Nanobody replacements against a Haloarcula marismortui lyase

A loop histidine, with a leucine beside it and a lysine two positions along, marks this site on L-malyl-CoA/beta-methylmalyl-CoA lyase (citE1) from Haloarcula marismortui. All structures here are computed, so every effect on binding is a prediction and not a measurement.

Target sequence: MTRLCRTFQTAPAAIPNDNSAKFLVSGLTSKGFQAPDWLVPDIEDGTAPSMKDEAVDNIIEHIPDHADDFAGDILPRVEWAYDDANARERGIEQVTRLAEAVGEELDGFVFPKVGRLDDVRDAAGVIADAERDAGLPEGTLEMAIILETAPGRSDLREICQYATDSRLSGLVFGPVDYTAELGGRTLDGERPRWDGLLEALSNETSAADIVAIGGPFDQLFHERAGVTYYNAEGYADQVAYEATIGIDGSWSLHPKQTEQANRIHMPTVEEMERDLHKIESFNEAKREGTGAVVVDGQMVDEATYKNFANTVKTVRAIDETHPAQTEAYYDDDLLARARDVELIFG

Starting nanobody (VHH, 125 residues): QVQLVESGGGMVQPGGSLRLSCAASGFTFSSYEMSWVRRAPGKGPEWVSTISSSGGSTSYADSVKGRFTISRDNAKNTLYLQMNSLKPEDTALYYCAKGFTWYRGGTLRIGMDVWGQGTQVTVSS

Predicted starting complex, target first:
């Protein structure tokens, strides 16, 4: 894993409230396990149509105050749609304004509703033009896209292949817009099953060494007799499934979801102990001139070693970005071993 | 760890008054809306009142409007409920609840994620 994104937290960049930047600032000042790996200030569906300009203004005003203290990455979701010239025009203006005003503090942009590969190239070109106009080095700003259209799904492989030498670093699944575009529906309260799409997403993004991010879970709460409760179990089930099939990160709509997803995407203490033991045993045998070993009944060779090394690489990436999280999650001795062990094969 | 501890309950005659308190710890109290919820014998929870994080905005269930006043002291991390003109129908276990907010579909919603143990209020002759 070369790009950390356990959590993709969208936060409306403007809301109808005396403090219109409330959720943006809450995301930027998040602490502990509520701190997302990717914060996504949302100009698009998370912000009302009448407030899009205010959303951009809020990002420009508040990012400089908080970016140095925010450990994760900041990638605003701008307006875009492969089939809507007005949305594309507004998205171009938003990227241009944000890159000029706060491009040194941002890590990239998220483009929703992308179409085929040519549309993805067009979006990347918008970022490239904005970098040039703002005087930023080429490639400063990354791109993530939301896979939520039929044309986008049709070109999934081609889009991922394009990513291998471009600014495209992640694909995010958007189930609501995807279902609507296909004419899908919910019957008897059952949600659409997109397991085949998620598996394809995991496969094609892995082949391109970019991140895959699952779709949002919008059943945040239960309500009974005027009292609303957080739906922790429902979200945890979705995140666990995503992790099981190799999705790298989960979409979060709220800091409580971010905390759950961050924890679920952590290697467990048991996984860390197991994999460190195998790595340490192999490294010792290698120094003593032995090429392969059996550890706890398993042959450890270069191929199996790499699986164990991935656990350590994941923990190191989290530790570099959020040391408070790793220090809270793992014992001091275990974390020190993960930090120090030599990874002979990558 | 978030903790909410209610106090100030007791027995009172109809028409009487009580003031409930809720001591909060384990979170930044001044950043969150707070609520009172009650559970009458044999019934489910019923929302009573909510106060904004600054204390500048309050709301009440129709059954208590004009009789109850919610307030907060952010310097002392304490939430209050002044209950006047109490009726037998107000008999319940009263809970302090920590709020959280979210914005979805053009609507700002307020929910509750942590509750105290409750303090009993009994209104009887």
């Amino acid at each position: 894993m070369t790009r950390l994104c356990r959590t993709f937290q969208t936060a409306p960049a403007a809301i109808p409230n005396d403090n219109s930047a409330k959720f943006l600032v809450s995301g930027l000042t998040s602490k502990g396990f509520q701190a997302p790996d990717w914060l996504v200030p949302d100009i698009e569906d998370g912000t009302a149509p009448s407030m899009k300009d205010e959303a951009v203004d809020n990002i420009i005003e508040h990012i400089p105050d908080h970016a140095d203290d925010f450990a994760g990455d900041i990638l605003p979701r701008v307006e875009w749609a492969y089939d809507d010239a007005n949305a594309r025009e507004r998205g171009i203006e938003q990227v241009t304004r944000l890159a000029e005003a706060v491009g040194e503090e941002l890590d990239g942009f998220v483009f929703p509703k992308v179409g085929r590969l040519d549309d993805v190239r067009d979006a990347a070109g918008v970022i490239a033009d904005a970098e040039r106009d703002a005087g930023l080095p080429e490639g400063t700003l990354e791109m993530a896209i939301i896979l939520e259209t039929a044309p986008g799904r049709s070109d999934l492989r081609e889009i991922c292949q394009y990513a291998t030498d471009s600014r495209l670093s992640g694909l995010v699944f958007g189930p609501v817009d995807y279902t609507a575009e296909l004419g899908g529906r919910t019957l008897d309260g059952e949600r659409p099953r997109w397991d085949g799409l998620l598996e394809a997403l995991s496969n094609e993004t892995s082949a391109a060494d970019i991140v895959a991010i699952g779709g949002p879970f919008d059943q945040l709460f239960h309500e009974r007799a005027g009292v609303t409760y957080y739906n922790a179990e429902g979200y945890a089930d979705q995140v666990a499934y995503e992790a099981t099939i190799g999705i790298d990160g989960s979409w979060s709509l709220h800091p409580k979801q971010t905390e759950q997803a961050n924890r679920i995407h952590m290697p467990t203490v048991e996984e860390m102990e197991r994999d460190l033991h195998k790595i340490e045993s192999f490294n010792e045998a290698k120094r003593e001139g032995t090429g392969a070993v059996v550890v706890d009944g398993q042959m450890v060779d270069e191929a199996t070693y790499k699986n164990f090394a991935n656990t350590v690489k994941t923990v190191r990436a989290i530790d570099e970005t959020h040391p408070a999280q790793t220090e809270a999650y793992y014992d001091d001795d275990l974390l020190a071993r993960a930090r120090d062990v030599e990874l002979i094969f990558g | 760890q978030v903790q909410l501890v209610e106090s100030g309950g007791g027995m009172v005659q109809p028409g009487g008054s009580l003031r409930l308190s809720c001591a909060a710890s384990g979170f930044t109290f001044s950043s969150y809306e707070m609520s009172w919820v009650r559970r009458a014998p044999g019934k489910g929870p019923e929302w009573v009142s909510t106060i904004s994080s600054s204390g500048g905005s309050t709301s009440y269930a129709d059954s208590v409007k004009g009789r109850f006043t919610i307030s907060r002291d952010n310097a002392k991390n304490t939430l209050y409920l002044q209950m006047n003109s109490l009726k037998p129908e107000d008999t319940a276990l009263y809970y302090c609840a920590k709020g959280f907010t979210w914005y979805r579909g053009g609507t700002l919603r307020i929910g509750m994620d942590v509750w105290g143990q409750g303090t009993q209020v009994t209104v009887s002759s």

Numbering runs sequentially along each chain, and residues belong to the binder unless marked as the target's.

The first mutant is F100V+W102Y+Y103R+L108F+M112H, all in CDR3. The starting design has no reliable placement on the target, so the old residues have no assignable contacts. In models of the complex, this variant is predicted to bind as poorly as the start, which remains the incumbent. It also fails to settle into a pose, leaving no contacts to interpret.

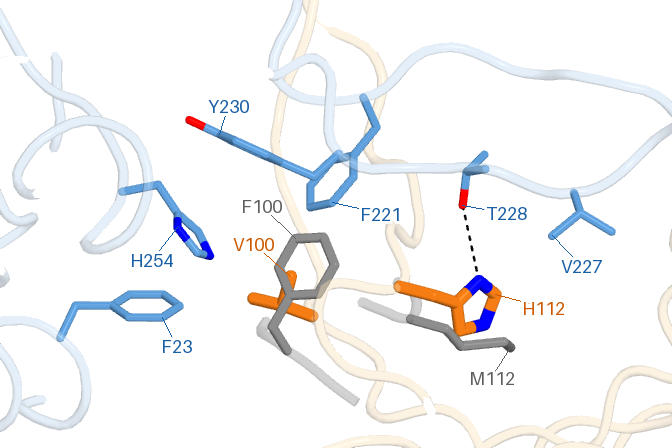
M112H and F100V near target F221, T228, Y230 and H254, with old side chains gray, new ones orange and target residues blue. In every panel, a dashed line is a polar contact in that particular model; a bond that most other predictions lack is treated as absent in the text.

K98R+T101E+W102T+G105S+I110Y changes another set of residues in the same unplaced CDR3. It is a keeper, predicted to bind far better, and becomes the incumbent. A pose now emerges: E101 forms a salt bridge with target K22 and a backbone hydrogen bond to target H254, while T102 rests on target L220 and H254. Y110 grazes target F221 and T228, S105 has no lasting partner, and R98 sits near the like charge of target K256. The charge pair and smaller residue at 102 may help the loop seat, though neither is tested alone.

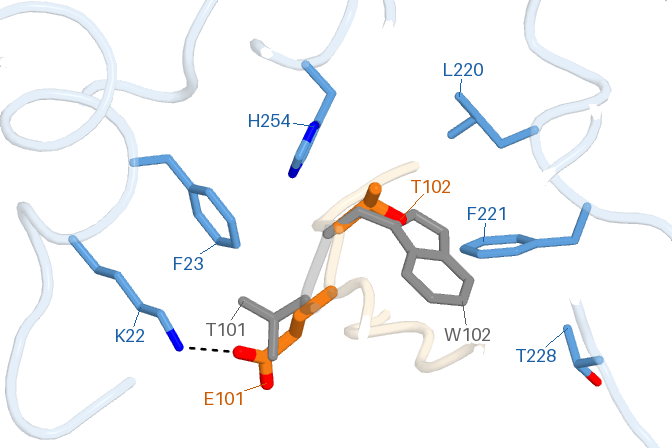
W102T and T101E with target K22, F23, L220 and H254.

T102V+R104Y+S105R alters the middle of CDR3, where T102 lies on target L220 and H254, R104 pairs with target D218 and touches target L253, and S105 is free. The prediction places it far above the incumbent, and all three replacements carry forward. V102 keeps the same partners, Y104 lies against target D218 and L253, and R105 forms salt bridges with target D45 and D177 while leaning on target V176. Exchanging a hydroxyl for a methyl plausibly suits the nearby leucine, and the new salt bridges may outweigh the one given up.

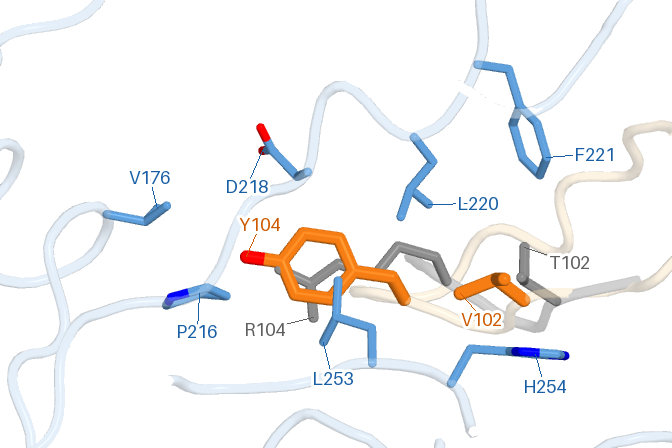
T102V and R104Y with target D218, L220, L253 and H254.

Next comes E101R+Y103V+Y110L+G111V. E101 pairs with target K22 and touches target F23, Y103 nestles among target P12, I15, P16 and F23, and Y110 and G111 skim target F221 and T228. The modelled variant binds far less favorably than the incumbent and is discarded. No dependable pose survives. Putting a positive charge near a lysine and removing a ring from a hydrophobic patch are both likely costs, but their shares cannot be separated.

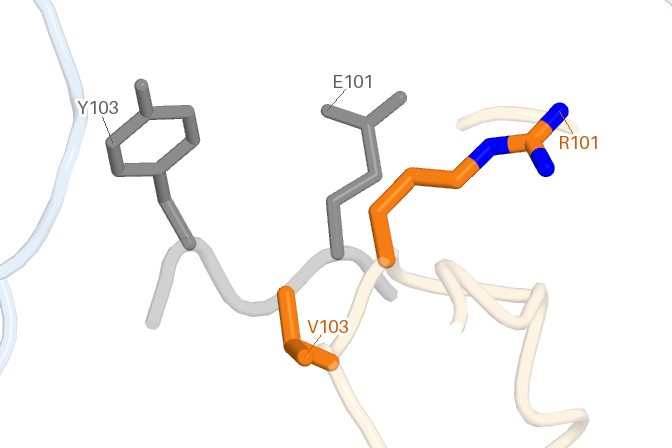
Y103V and E101R, with the old binder laid onto the new pose and no target residue near enough to draw.

E101T+L108Y+G111A replaces the glutamate paired with target K22, a leucine resting on target F23, and the glycine beside target F221 and T228. This one is dropped, with far worse predicted binding. T101 makes a backbone hydrogen bond to target H254, Y108 stays on target F23, and A111 meets target F221, Y229 and Y230. F100 and V102 also gain packing. However, the salt bridge at 101 disappears, as do those from R105 to target D45 and D177, and the added packing apparently cannot compensate.

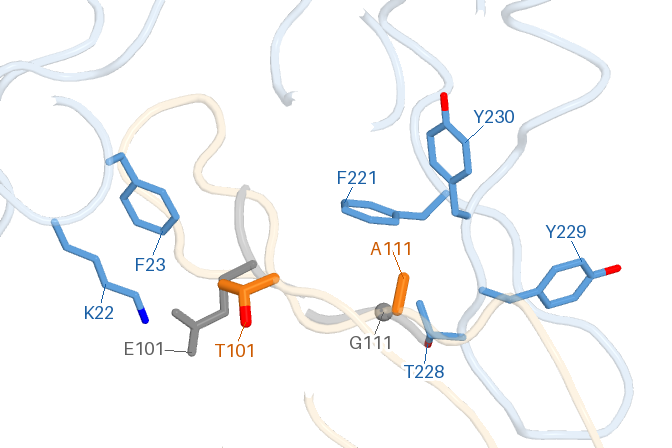
G111A and E101T with target K22, F23, F221, Y229 and Y230.

Y104W enlarges the CDR3 ring lying on target D218 and L253. Its computed binding is level with the incumbent, so Y104 stays. Tryptophan keeps both partners and also reaches target P216, suggesting that there is room here but that tyrosine already covers the useful surface.

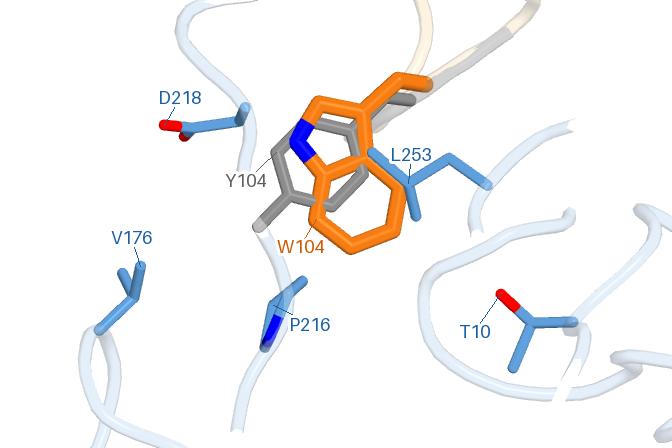
Y104W with target P216, D218 and L253.

S31Q+T50Y+S53E+E101T+L108Y spans all three CDRs. S31 in CDR1 and T50 and S53 in CDR2 have no stable contacts, while E101 pairs with target K22 and, like L108, touches target F23. In the modelled complex this variant binds more favorably, and it becomes the incumbent. E53 takes over the salt bridge to target K22, leaving T101 to brush target F23 and H254. Y108 lies on target I15 and P16 and hydrogen bonds to the proline's backbone, and F100 gains target K256. Q31 and Y50 remain unengaged. E101T and L108Y also appeared in a rejected mutant, so context matters: the substitute acid may make the difference, although G111A is also absent this time.

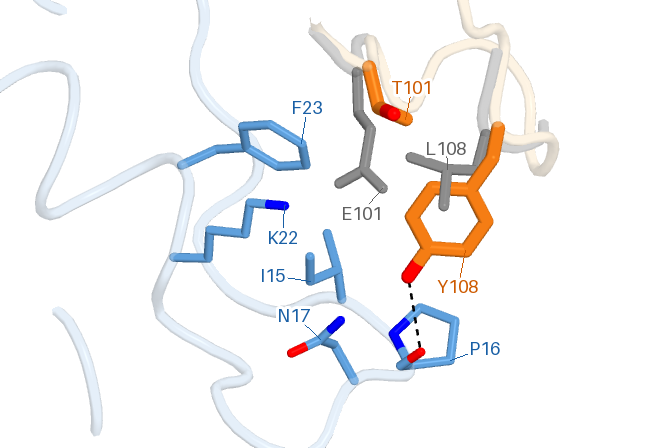
L108Y and E101T with target I15, P16, K22 and F23.

Q31S+V102W reverts the unengaged Q31 and enlarges the valine on target L220 and H254. It is a drop, expected to bind far worse. W102 keeps those partners and adds target F221, but Y108 loses both its packing and its hydrogen bond at target P16. The bulky ring may shift the rest of CDR3, though a cost from Q31S cannot be excluded.

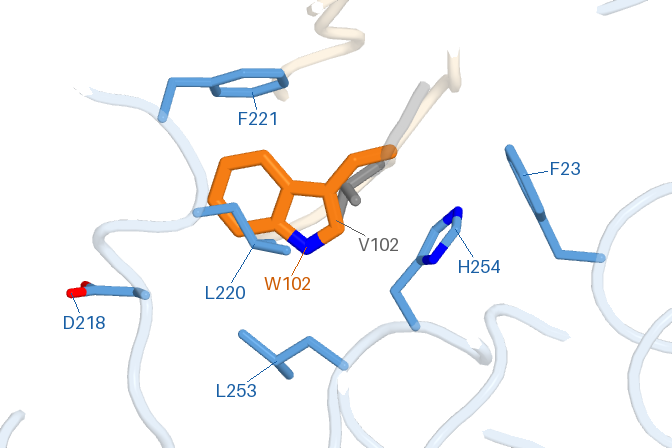
V102W with target L220, F221 and H254.

Q31S+T101Y combines the same reversion with a ring in place of the threonine that brushes target F23 and H254. The calculation puts it far below the incumbent, which stands. Y101 touches the same residues just as lightly, and R109 gains target L220, so the contacts do not explain the loss. Both this mutant and the preceding one carry Q31S, which makes it a suspect without isolating it.

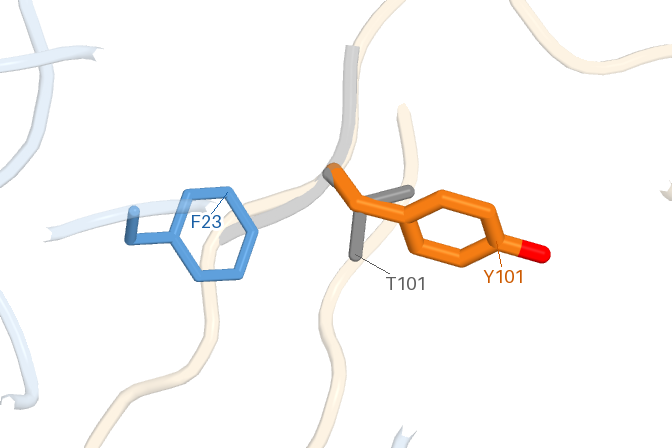
T101Y beside target F23.

E53Q+Y103W neutralizes the partner of target K22 and enlarges the ring among target P12, I15, P16 and F23. This variant is predicted to bind less favorably and is set aside. Q53 hardly reaches the lysine, while W103 keeps the patch and adds a hydrogen bond to the backbone of target G46. Elsewhere, Y108 trades packing on target P16 for target F23, R109 gains target L220, and W115 loses target Y229. The missing salt bridge is a likely cause, but the larger ring may also disturb its neighbors.

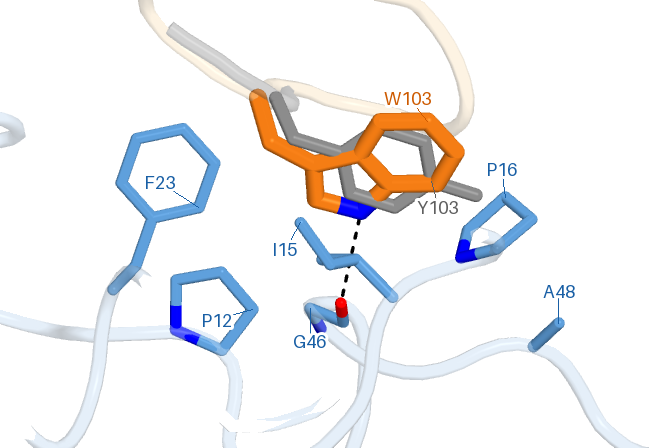
Y103W with target P12, I15, P16, F23 and G46.

Y32W+A75V changes a CDR1 tyrosine that grazes target Q34 and a framework alanine with no regular contact. It is a narrow keeper, predicted to bind slightly better, and both replacements carry forward. W32 settles against target H254 and K256, and R109 gains a hydrogen bond to the backbone of target D218. V75 stays out of contact, so the broader ring at 32 is the more plausible contributor, though it is not tested alone.

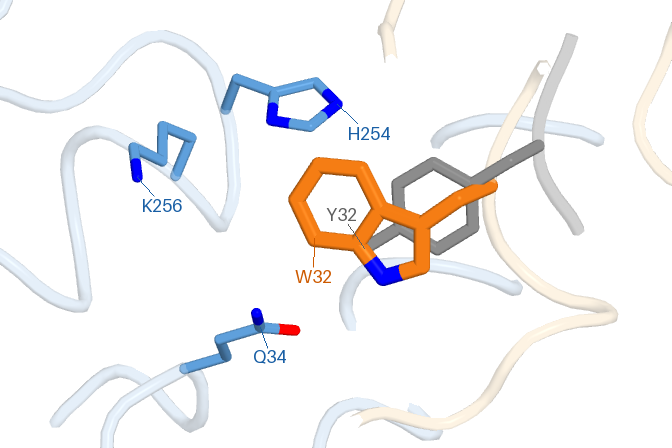
Y32W with target Q34, H254 and K256.

Q82L+P88S changes two framework residues that do not engage the target. The prediction places it level with the incumbent, and neither is adopted. The new residues also lie outside the interface. Q31 gains a hydrogen bond to the backbone of target T29 and W32 meets target Q34, shifts apparently too minor to matter.

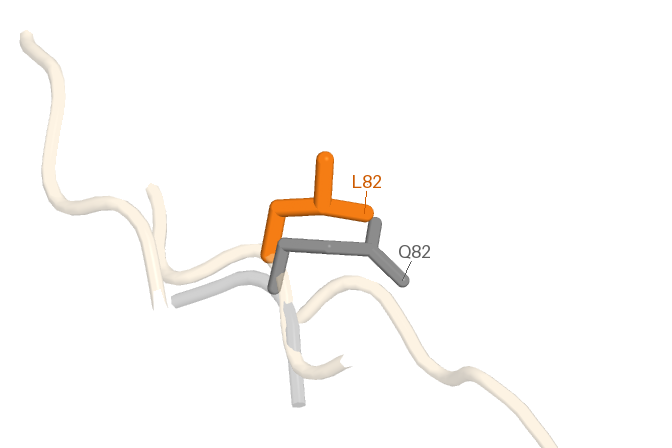
Q82L, with no target residue near enough to draw.

V5Q+P45R is another framework pair: V5 has no target partner, while P45 rests on target A225 and V227. In the computed complex the variant binds slightly more favorably and becomes the incumbent. Q5 makes no lasting contact, and R45 only skims target A225, V227 and Y229. These contacts offer no clear reason for the gain.

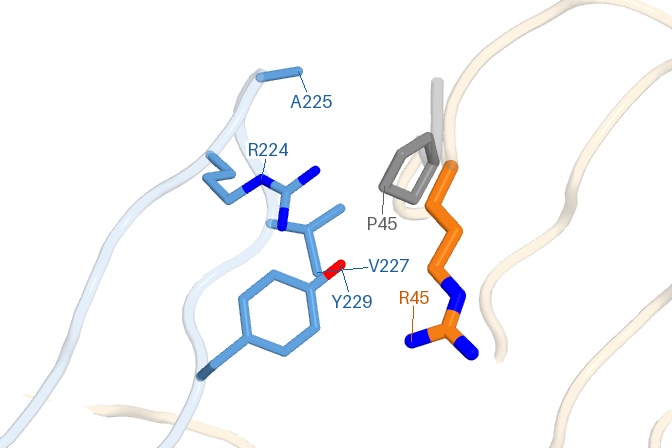
P45R with target R224, A225, V227 and Y229.

In Q31H+W32Q+Y108W, the outgoing Q31 grazes target T29, W32 lies on target H254 and K256, and Y108 covers target I15 and P16 with a hydrogen bond to the latter's backbone. It is a drop, with worse predicted binding. H31 and Q32 both lose touch with the target. W108 spreads onto target F23 but lacks tyrosine's hydrogen bond. R45 gains packing on target V227 and hydrogen bonds with target A225 and Y229, which seemingly cannot offset the losses in the CDRs.

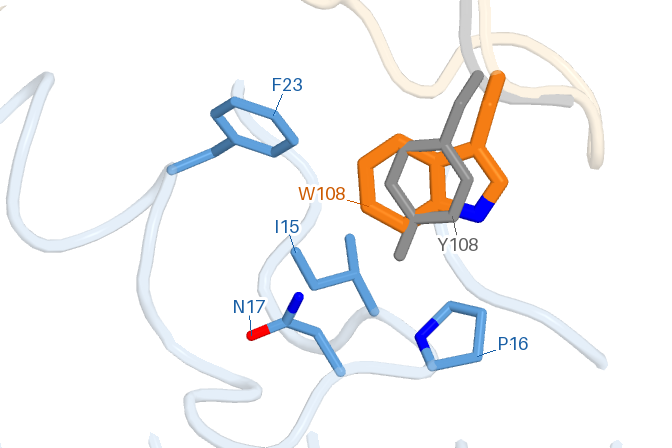
Y108W with target I15, P16, N17 and F23.

Q82L now appears alone, at a framework position that still has no target partner. Its computed binding is level with the incumbent, so Q82 is retained. L82 makes no contact either, while Q31 gains a hydrogen bond to target T29 and Y108 loses target I15. A neutral result fits a position outside the interface.

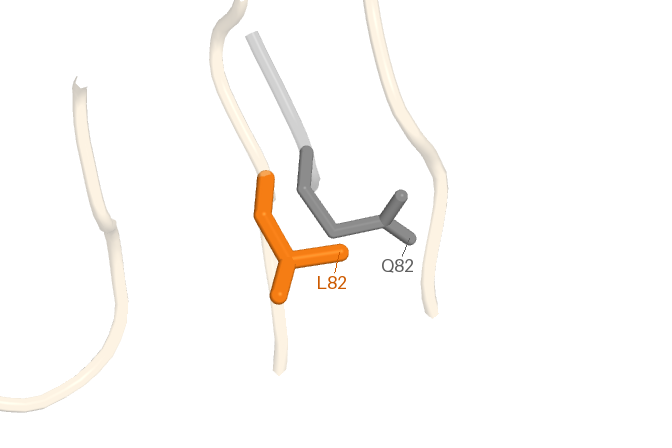
Q82L alone, with no target residue within drawing range.

Q31R lengthens the CDR1 side chain that just reaches target T29 and gives it a charge. In the model it binds about as favorably as the incumbent and is not adopted. R31 hydrogen bonds to target S26, T29 and S30, and to the backbone of target S26. These polar groups can also bond to water, which may explain why the new network brings so little.

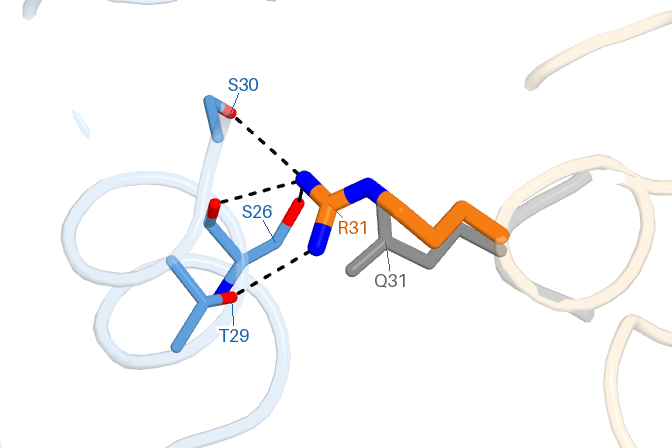
Q31R with target S26, T29 and S30.

R39Q+R109K replaces an unengaged framework arginine and a CDR3 arginine that lies on target L220 and F221 and hydrogen bonds to the backbone of target D218. The prediction is no gain and no loss, so the incumbent stays. Q39 finds no partner, K109 keeps only target F221, and Y108 loses target I15. The extra contacts of R109 therefore seem dispensable.

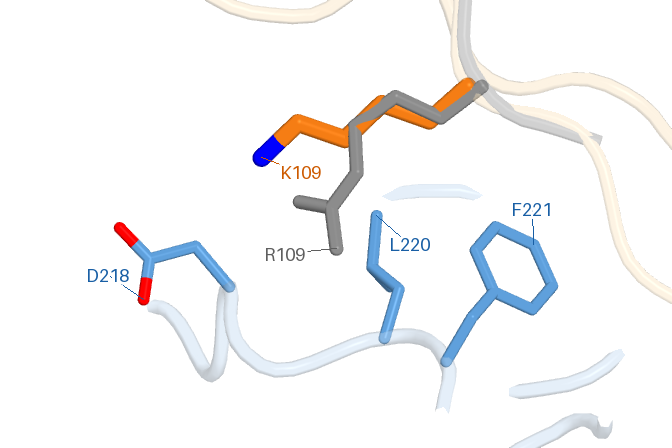
R109K with target D218, L220 and F221.

Q31R+Q82L changes both the glutamine grazing target T29 and the one outside the interface. Predicted binding places it slightly above the incumbent, and both replacements are kept. R31 again hydrogen bonds to target S26, T29 and S30, and L82 remains out of contact. Each was about neutral alone, so two small effects may add up, but the contacts show no interplay between them.

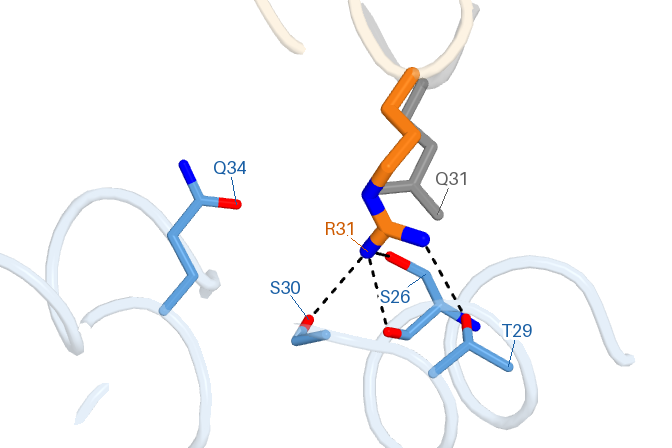
Q31R in the double mutant, with target S26, T29, S30 and Q34.

This mutant is the best design overall, with a confidently modelled interface and far better predicted binding than the start.

Final sequence: QVQLQESGGGMVQPGGSLRLSCAASGFTFSRWEMSWVRRAPGKGREWVSYISESGGSTSYADSVKGRFTISRDNVKNTLYLLMNSLKPEDTALYYCARGFTVYYRGTYRYGMDVWGQGTQVTVSS

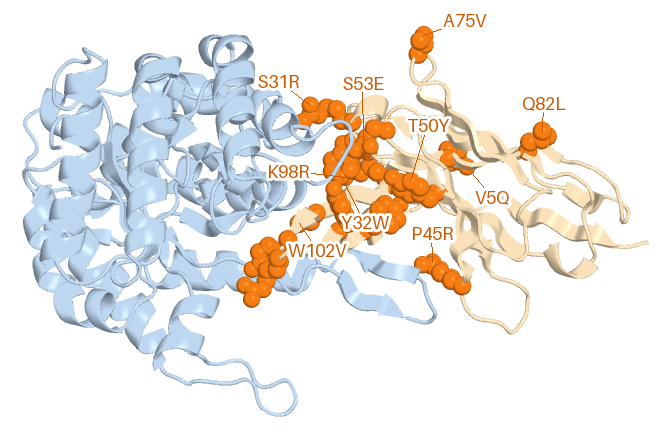
The whole final complex, with the target pale blue, the binder pale orange and side chains that differ from the start as orange spheres.

The predictions favor a binder whose CDR3 carries most of the interface through aromatic and compact nonpolar side chains. Around target H254 they favor F100, which also meets target F221, Y230 and K256, a small hydrophobic residue such as V102 against target L220, and a broad CDR1 ring such as W32. The patch of target P12, I15, P16 and F23 suits tyrosines at 103 and 108, the latter adding a hydrogen bond to the target backbone. Either tyrosine or tryptophan serves at 104. Along the target strand, Y110 and M112 make backbone hydrogen bonds and W115 covers target V227 and Y229, although none of these contacts is tested separately.

Among polar contacts, the favored designs keep an acid facing target K22, from either 101 or 53, and the final one pairs D113 with target K256. R105 arrives with a large predicted gain, but only its packing on target V176 remains in the final model. Arginine at 31 and the framework replacements offer small gains at most.

The changes to avoid are inferred from mutants with several replacements: leaving target K22 without an acidic partner, putting a bulky ring at 101 or 102 together with serine at 31, and stripping the ring from 32 or 103. Added contacts alone do not reliably improve predicted binding, especially when established ones are lost in exchange.